# Mutating a nanobody against an XRE family transcriptional regulator

The target, an XRE family transcriptional regulator from Enterobacterales: MLKSSEVKLAKIIADLAIFLEFTSEELLDPDAAVEAMEQVAAELQLLDDEERSNLANIFIDLSNEYEGDKSEYVRDLPESLGLI

The starting nanobody (numbered sequentially, like the target): QVQLQESGGGLVQAGGSLRLSCAASGRASRARAMGWFRKAPGKEREFVAAITRTRGITYYADSVKGRFAFSRDNAKNTVYLQMNSLKPEDTAVYYCVANLRFSRGYEPEEEYDYWGQGTQVTVSS

Co-folded model of the target and the binder:
Amino acid sequence: MLKSSEVKLAKIIADLAIFLEFTSEELLDPDAAVEAMEQVAAELQLLDDEERSNLANIFIDLSNEYEGDKSEYVRDLPESLGLI
Amino acid sequence: QVQLQESGGGLVQAGGSLRLSCAASGRASRARAMGWFRKAPGKEREFVAAITRTRGITYYADSVKGRFAFSRDNAKNTVYLQMNSLKPEDTAVYYCVANLRFSRGYEPEEEYDYWGQGTQVTVSS
């Protein structure tokens, strides 16, 4: 059973990740954006196996709340973040 | 199973051009970035170029800047490396690469999850 707070936190991470990935390079340095996400990934990889698997499943479910390239990006987050 | 397939290598005279292609399939087709490395006899593998998926931002090794142009056709899950003004020093096996994870940069070879089998480029004087 997934806790409501875990889903809300995962949603926040997904929305910030989308901002960093899809914001134009004129507004946001893409190297800085990737560095930020690498740091997020490093912290999330400190979770144990069960926690990483649960979070990965939450991102997959959340991907259905987005459309097009953003949905695909969120569906890929478990691998991009090294959770799986 | 092969997820990155290179093509377009061959023999060319110095000053000439070649266009390398790399078709991605499976998980590699959703790569965050794709790139090229090359291995010349007696040398370490070295970074050549990378292109990002979402915005198509390109990165080049200093040795190829201005001569090589990297591009992507998302409809075909294929990337292209146009190599102009080729020099004998460009002779190498060229490997297509793809990364699936967030990483600190594009130049370290350990940042890439998938590697193609390589295509030979030979530049004669």
């Amino acid at each position: 059973m997934l806790k409501s707070s875990e889903v809300k936190l995962a949603k926040i991470i997904a929305d910030l990740a989308i901002f960093l990935e899809f914001t134009s390079e004129e507004l946001l340095d893409p190297d800085a954006a990737v560095e930020a996400m690498e740091q997020v990934a490093a912290e999330l990889q400190l979770l144990d196996d069960e926690e990483r698997s649960n979070l990965a499943n939450i991102f997959i479910d959340l991907s259905n709340e987005y459309e097009g390239d953003k949905s695909e990006y969120v569906r890929d987050l478990p691998e991009s973040l090294g959770l799986i | 199973q092969v997820q990155l397939q290179e093509s377009g290598g061959g023999l060319v005279q110095a000053g000439g051009s070649l266009r390398l292609s790399c078709a991605a399939s499976g998980r590699a087709s959703r790569a965050r970035a794709m790139g090229w490395f090359r291995k010349a006899p007696g040398k370490e593998r070295e970074f050549v170029a990378a292109i990002t998926r979402t915005r198509g931002i390109t990165y080049y090794a200093d040795s190829v800047k201005g001569r090589f142009a990297f591009s992507r056709d998302n409809a075909k899950n294929t990337v292209y490396l146009q190599m102009n003004s080729l020099k004998p020093e460009d002779t190498a096996v060229y490997y297509c690469v793809a990364n699936l994870r967030f990483s600190r940069g594009y130049e370290p070879e350990e940042e890439y999850d998938y590697w193609g089998q390589g295509t030979q480029v030979t530049v004669s004087s």

Nothing here is measured: every structure and every effect on binding is a computed prediction.

## L100F, R101L and E107S

In CDR3, Leu100 contacts the target's Glu79 and Ser80, Arg101 rests on Gly82 and hydrogen-bonds to the Ile84 backbone, and Glu107 has no steady partner. What do L100F, R101L and E107S do together?

Result: They are predicted to diminish binding sharply. The mutant has no reliable placement on the target, and no single mutation can be blamed. The starting nanobody remains the working design.

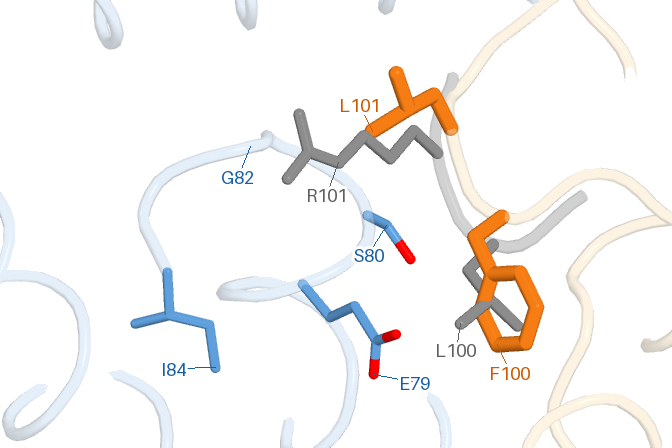
R101L and L100F near target Glu79, Ser80, Gly82 and Ile84, with old side chains gray, new ones orange and target residues blue. Each close-up shows one of several predicted models, with close polar atoms joined by dashes; the text goes by what most predictions agree on, which may be fewer bonds.

## E107S

Does E107S alone matter, given that the binder's Glu107 makes no lasting target contact?

Result: It is predicted to diminish binding and is dropped. Serine makes no steady contact either, so the contacts leave this unexplained.

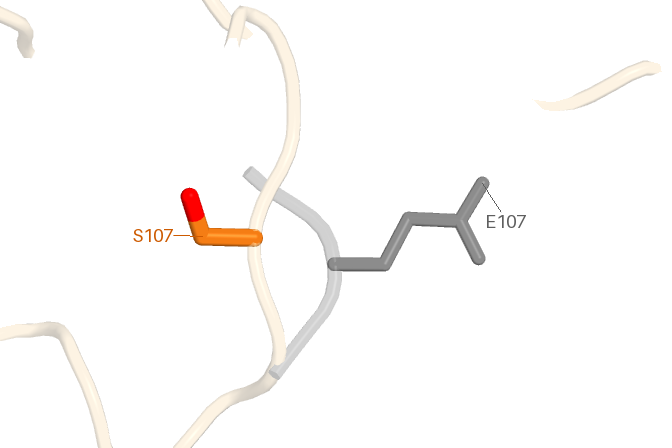
E107S, with no target residue close enough to draw.

## R55I

Arg55 in CDR2 hydrogen-bonds to the target backbone at Glu21 and Thr23. What follows from R55I?

Result: This mutation is predicted to diminish binding greatly and is discarded. No dependable complex emerges, probably because isoleucine's side chain cannot donate hydrogen bonds to backbone carbonyls.

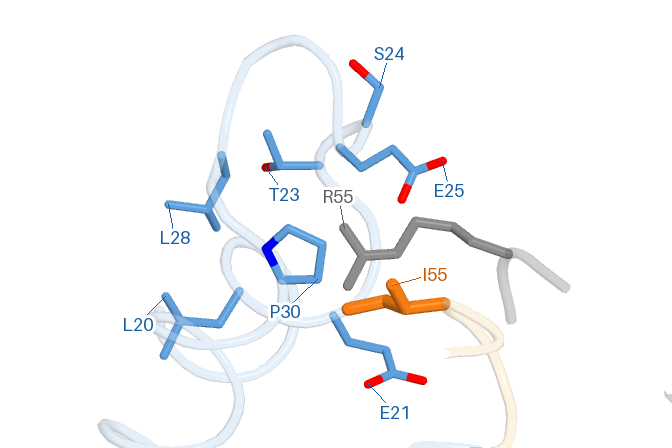
R55I by target Glu21, Thr23 and their neighbors.

## Y59I

Tyr59 in CDR2 lies against the target's Asp31 and hydrogen-bonds to it. How does Y59I fare?

Result: The swap is predicted to diminish binding, so tyrosine stays. The mutant's position is uncertain, but isoleucine plausibly lacks both the reach and the hydroxyl to engage the carboxylate.

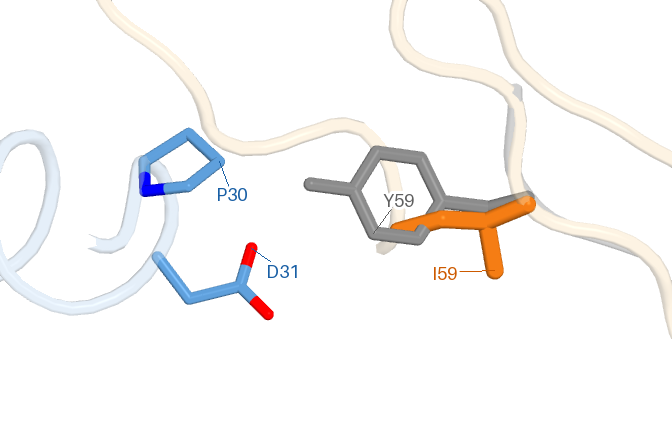
Y59I, laid onto the earlier design's pose, near target Pro30 and Asp31.

## R101L and S103F

The binder's Arg101 contacts target Gly82 and Ile84, while its Ser103 grazes Val34 and Glu38. What is the effect of R101L with S103F?

Result: The pair is predicted to diminish binding steeply and is rejected. No clear binding arrangement is found. Phenylalanine may crowd the target helix, though neither mutation is isolated.

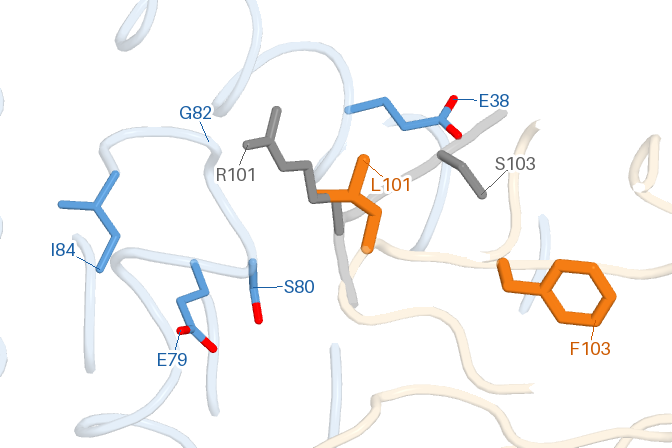
R101L and S103F with target Glu38, Glu79, Ser80, Gly82 and Ile84.

## R32Y, A33N and R104K

In CDR1, Arg32 forms a salt bridge with target Glu21, and Ala33 has no steady contact. In CDR3, Arg104 leans on target Glu38. What comes of R32Y, A33N and R104K?

Result: The three are predicted to boost binding, and this mutant becomes the working design. Tyr32 hydrogen-bonds to target Glu21 and lies against both it and Val34, Lys104 forms a salt bridge with Glu35, and Asn33 finds no partner. Added ring contact and the new charge pair may outweigh two side effects: binder Ile57 leaves target Glu25, and binder Glu107 now sits near the like-charged Glu38.

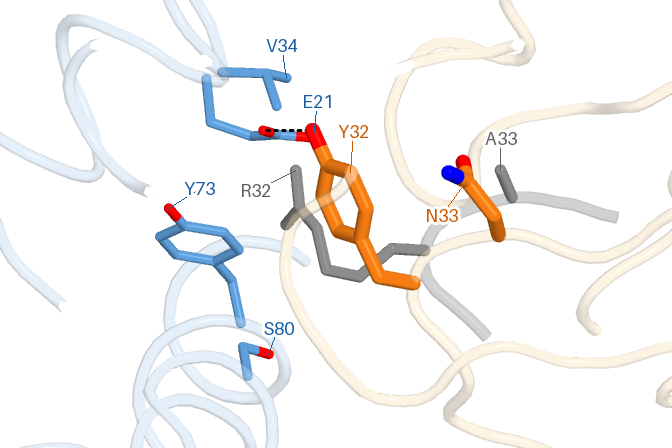
R32Y and A33N with target Glu21, Val34, Tyr73 and Ser80.

## I57V and L100H

The binder's Ile57 rests on target Pro30, and its Leu100 now only brushes Glu79 and Ser80. How do I57V and L100H compare?

Result: This mutant is predicted to diminish binding and is set aside. Val57 still meets Pro30, His100 presses on Glu79 with a backbone hydrogen bond to Ser80, and binder Arg55 gains a bond to the target's Leu20 backbone. However, binder Tyr32 loses target Val34, which may cost more than these additions bring.

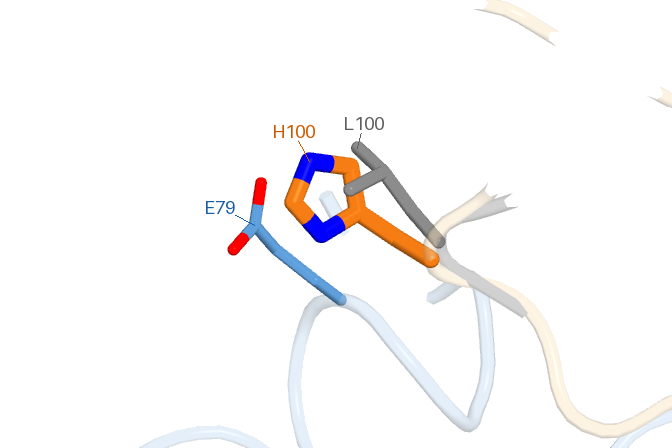
L100H beside target Glu79.

## R27Y, R53K, R101Y and K104Y

The binder's Arg27, Arg53 and Lys104 form salt bridges with target Glu79, Asp76 and Glu35 respectively, and its Arg101 touches Gly82. What happens with R27Y, R53K, R101Y and K104Y?

Result: The set is predicted to diminish binding severely and is not kept. The nanobody finds no convincing position. Removing three positive charges opposite an acidic surface is a likely cause.

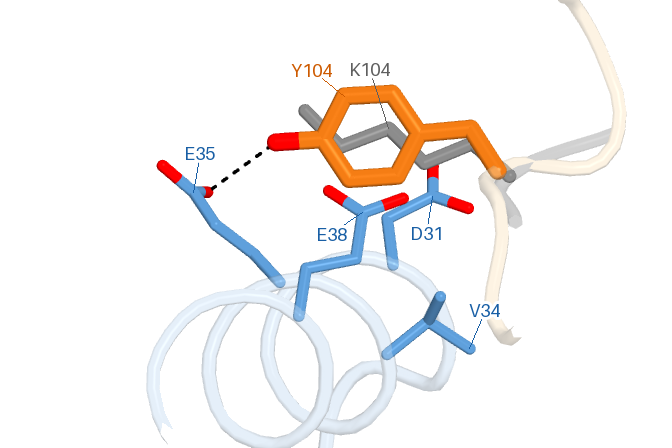
K104Y among target Asp31, Val34, Glu35 and Glu38.

## L100F, R101E, S103G and K104R

In CDR3, Leu100 and Ser103 skim the target, Arg101 touches its Gly82, and Lys104 pairs with its Glu35. Where do L100F, R101E, S103G and K104R lead?

Result: They are predicted to diminish binding by a wide margin and are dropped. Contacts change little: Glu101 still touches Gly82, and Arg104 keeps the salt bridge while also resting on Asp31. That does not explain the loss, though reversing a charge near an acidic target may contribute.

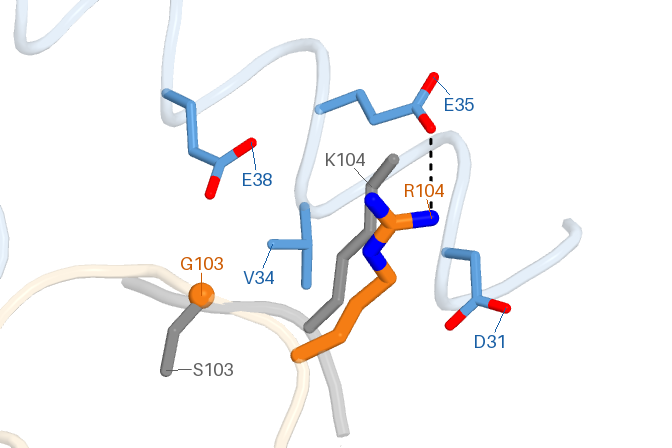
K104R and S103G facing target Asp31, Val34, Glu35 and Glu38.

## R30L, R53F, I57L and Y59K

The binder's Arg30 and Arg53 both form salt bridges with target Asp76, its Ile57 meets Pro30, and its Tyr59 bonds to Asp31. What do R30L, R53F, I57L and Y59K bring?

Result: Together they are predicted to diminish binding heavily, and the working design stands. The modelled complex is unreliable. Nonpolar side chains cannot replace either salt bridge to Asp76, which may account for much of the loss.

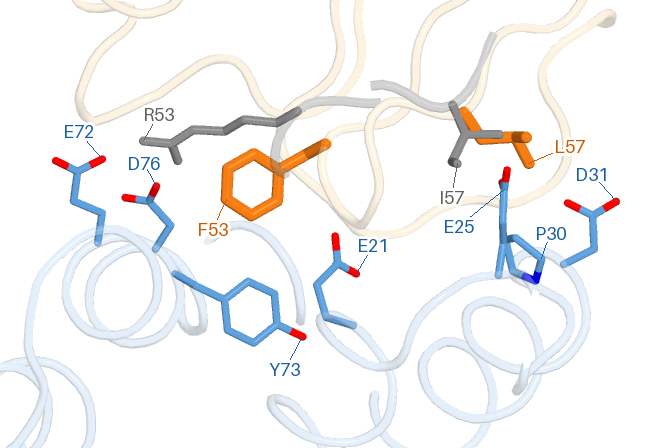
R53F and I57L, laid onto the earlier design's pose, near target Pro30, Glu72 and Asp76.

## F102V

Phe102 in CDR3 nestles among target Met37, Tyr73, Leu77, Ser80 and Leu81, with a main-chain hydrogen bond to Ser80. What does F102V do?

Result: Valine is predicted to diminish binding, so phenylalanine stays. The main-chain bond survives, but of the packing partners only Met37 remains, and target Val34 trades binder Tyr32 for Lys104. Valine appears too small to fill this largely hydrophobic pocket.

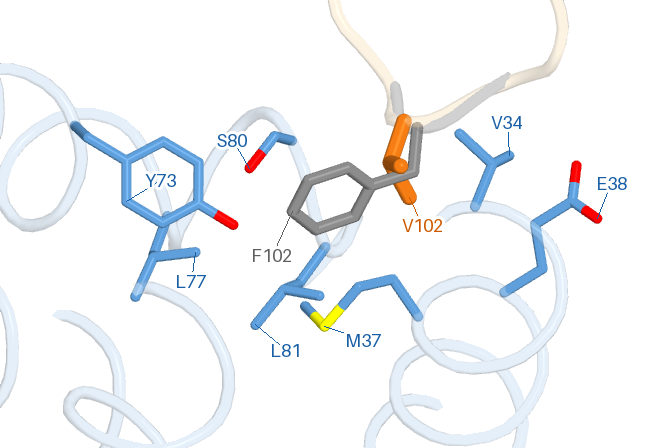
F102V among target Met37, Tyr73, Leu77, Ser80 and Leu81.

## L100F, K104R and E107D

In the binder, Leu100 grazes target Glu79 and Ser80, Lys104 pairs with Glu35, and Glu107 lies near Glu38. How does the combination of L100F, K104R and E107D fare?

Result: Although it preserves every charge, it is predicted to diminish binding markedly and is discarded. There is no trustworthy complex to show why. All three mutants carrying L100F have fared badly, but none tests it alone.

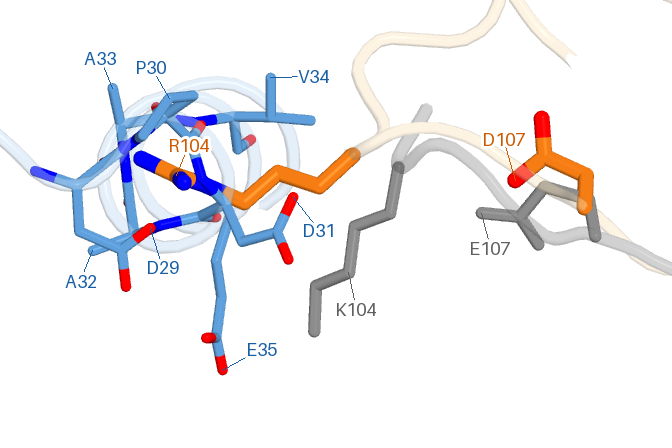
K104R and E107D, laid onto the earlier design's pose, near target Asp31, Val34 and Glu35.

## R55V, I57P, F102Y and S103H

The binder's Arg55 bonds to the target backbone at Glu21 and Thr23, Ile57 touches Pro30, Phe102 fills the pocket, and Ser103 skims Val34 and Glu38. What follows from R55V, I57P, F102Y and S103H?

Result: These mutations are predicted to diminish binding drastically, and none is retained. The binding mode is unresolved. Judging by R55I, losing the arginine could be enough, so tyrosine's fit in the pocket remains unknown.

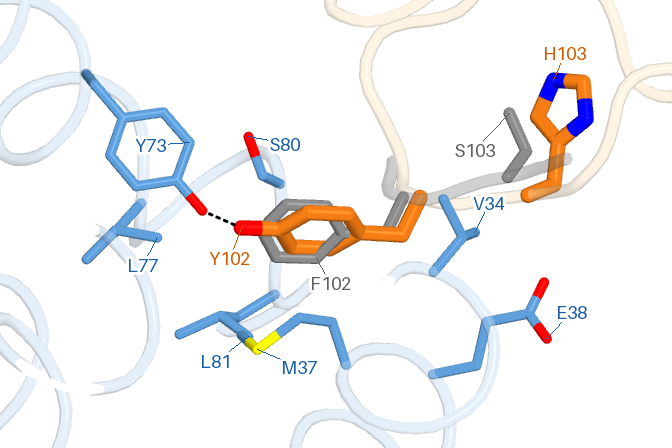
F102Y and S103H with target Val34, Met37, Glu38, Tyr73 and Leu81.

## R55G and F102L

The binder's Arg55 holds the target backbone at Glu21 and Thr23, and its Phe102 sits between Met37 and Leu81. What is the effect of R55G with F102L?

Result: The pair is predicted to diminish binding strongly and is rejected. The nanobody has no settled position, perhaps because two anchors weaken at once: glycine has no side chain to bond with, and leucine offers less surface than a ring.

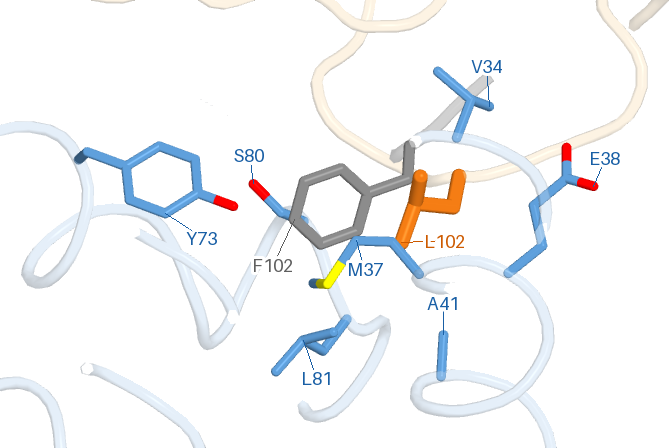
F102L near target Met37, Tyr73, Ser80 and Leu81.

## T54Y

Thr54 in CDR2 hydrogen-bonds to target Glu21 and touches both it and Phe22. What does T54Y change?

Result: This single mutation is predicted to boost binding and joins the working design. Tyr54 still touches Glu21 and Phe22, also reaches target Tyr73, and hydrogen-bonds to Asp76 instead. Binder Arg55 adds a bond to the Phe22 backbone. Tyrosine probably suits a site where aromatic and acidic residues meet, offering a ring to the former and a hydroxyl to the latter.

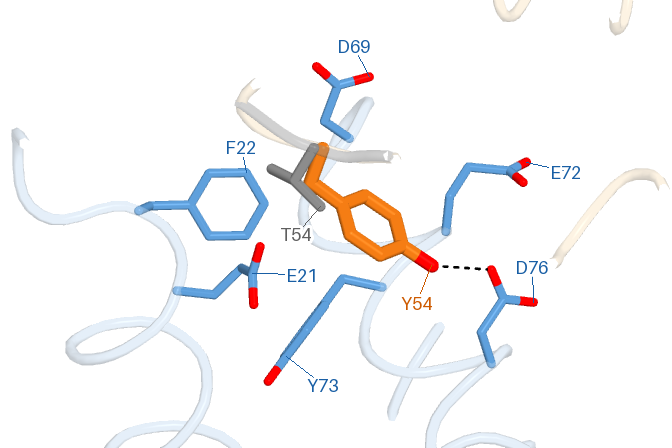
T54Y among target Glu21, Phe22, Glu72, Tyr73 and Asp76.

## R53K and R101L

The binder's Arg53 now forms salt bridges with target Glu72 and Asp76, while its Arg101 rests on Gly82. How do R53K and R101L fare together?

Result: The two are predicted to boost binding, and both are carried forward. Lys53 keeps both salt bridges, and Leu101 lightly touches target Gln45 and the stretch from Glu79 to Gly82. Binder Arg27 gains a hydrogen bond to the target's Ile84 backbone, while binder Arg30 moves against the like-charged Arg75. These shifts give no clear reason for the gain. Both mutations appeared in earlier losing mutants, so their value may depend on context.

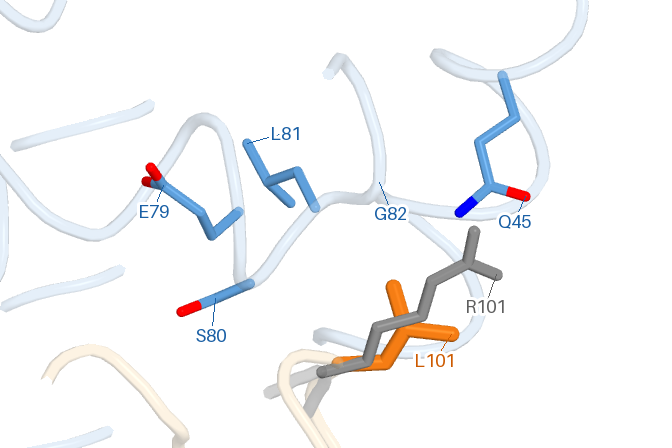
R101L with target Gln45, Glu79, Ser80, Leu81 and Gly82.

## Y32V, L100Q and F102W

The binder's Tyr32 contacts target Glu21 and Val34, Leu100 brushes Glu79 and Ser80, and Phe102 occupies the pocket. What comes of Y32V, L100Q and F102W?

Result: This mutant is predicted to diminish binding substantially and is dropped. It yields no credible complex. Valine lacks the hydroxyl that bonded to Glu21 and tryptophan may overfill the pocket, but their effects cannot be separated.

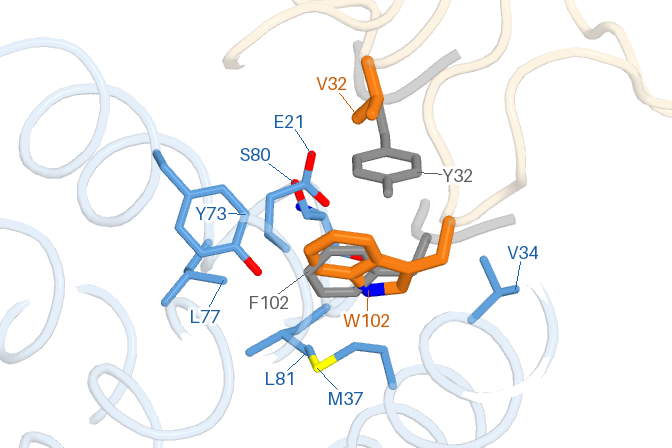
F102W and Y32V near target Glu21, Val34, Met37, Tyr73 and Leu81.

## N99G, Y106R, E107S and P108N

In CDR3, Asn99, Tyr106 and Pro108 have no steady target contact, and Glu107 sits near target Glu38. What do N99G, Y106R, E107S and P108N do?

Result: The four are predicted to boost binding and enter the working design. Arg106 forms a salt bridge with target Asp31, the other three make no lasting contact, and binder Lys104 gains a backbone hydrogen bond to Glu38. The new charge pair and relief of repulsion near Glu38 may both help, although E107S alone was unfavorable in the starting nanobody.

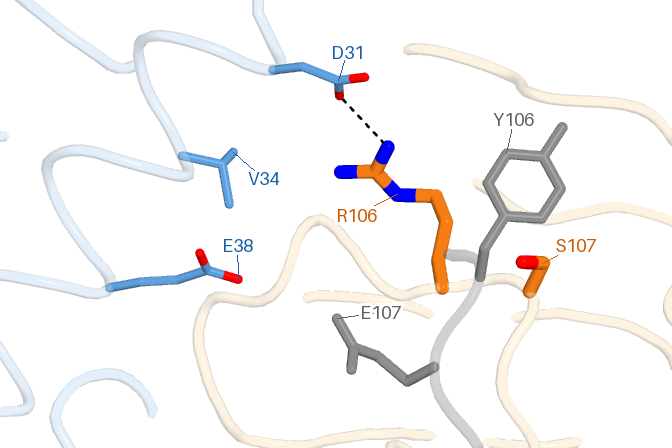
Y106R and E107S with target Asp31, Val34 and Glu38.

## L101I and F102Q

The binder's Leu101 skims the target around Gly82, and its Phe102 contacts Met37, Tyr73, Leu77, Ser80 and Leu81. What happens with L101I and F102Q?

Result: The pair is predicted to diminish binding greatly and is not kept. Ile101 rests on Gly82. Gln102 retains Met37 and Ser80 and hydrogen-bonds to Tyr73, but loses Leu77 and Leu81, while binder Tyr32 leaves target Val34. A polar amide seems a poor substitute for a ring in this pocket.

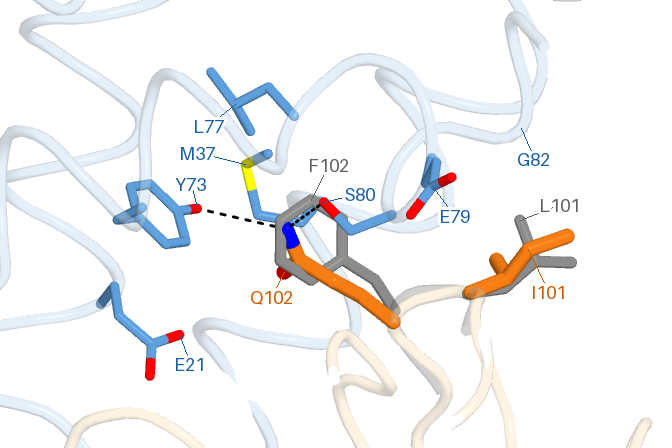
F102Q and L101I near target Met37, Tyr73, Leu77, Ser80 and Gly82.

## What this target wants from a binder

The best design overall carries R32Y, A33N, R53K, T54Y, N99G, R101L, R104K, Y106R, E107S and P108N. It has a confidently modelled interface and is predicted to bind far better than the start.

Its sequence: QVQLQESGGGLVQAGGSLRLSCAASGRASRAYNMGWFRKAPGKEREFVAAITKYRGITYYADSVKGRFAFSRDNAKNTVYLQMNSLKPEDTAVYYCVAGLLFSKGRSNEEEYDYWGQGTQVTVSS

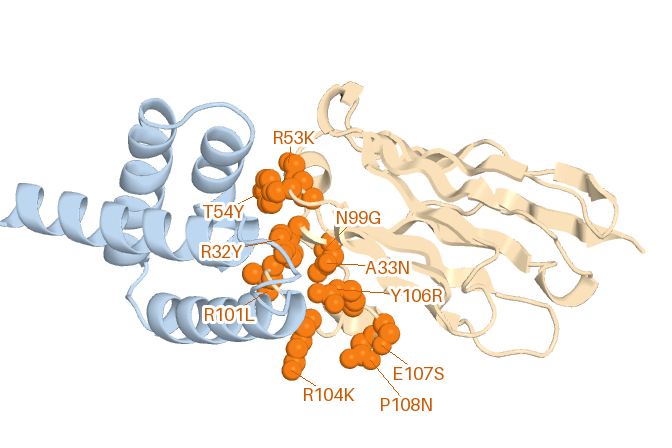
The final complex, with the target pale blue, the binder pale orange and side chains that differ from the start as orange spheres.

The predictions favor phenylalanine at binder position 102, filling the pocket of target Met37, Tyr73, Leu77, Ser80 and Leu81, and arginine at 55, bonding to the target backbone around Phe22 and Thr23. They also favor tyrosines at 32, 54 and 59, whose hydroxyls can reach target Glu21, Asp76 and Asp31 respectively. Of these, 54 and 59 have support from single mutations.

Around these anchors, the acidic surface appears to want positive side chains. Binder Arg30 pairs with target Asp76 and Glu79, Lys53 with Glu72 and Asp76, Lys104 with Glu35, and Arg106 with Asp31.

The predictions argue against a small or polar residue at binder position 102, an aliphatic one at 55 or 59, and stripping several salt bridges at once. Phenylalanine at 100 and substitutions at 103 also look risky, though they appear only alongside other mutations.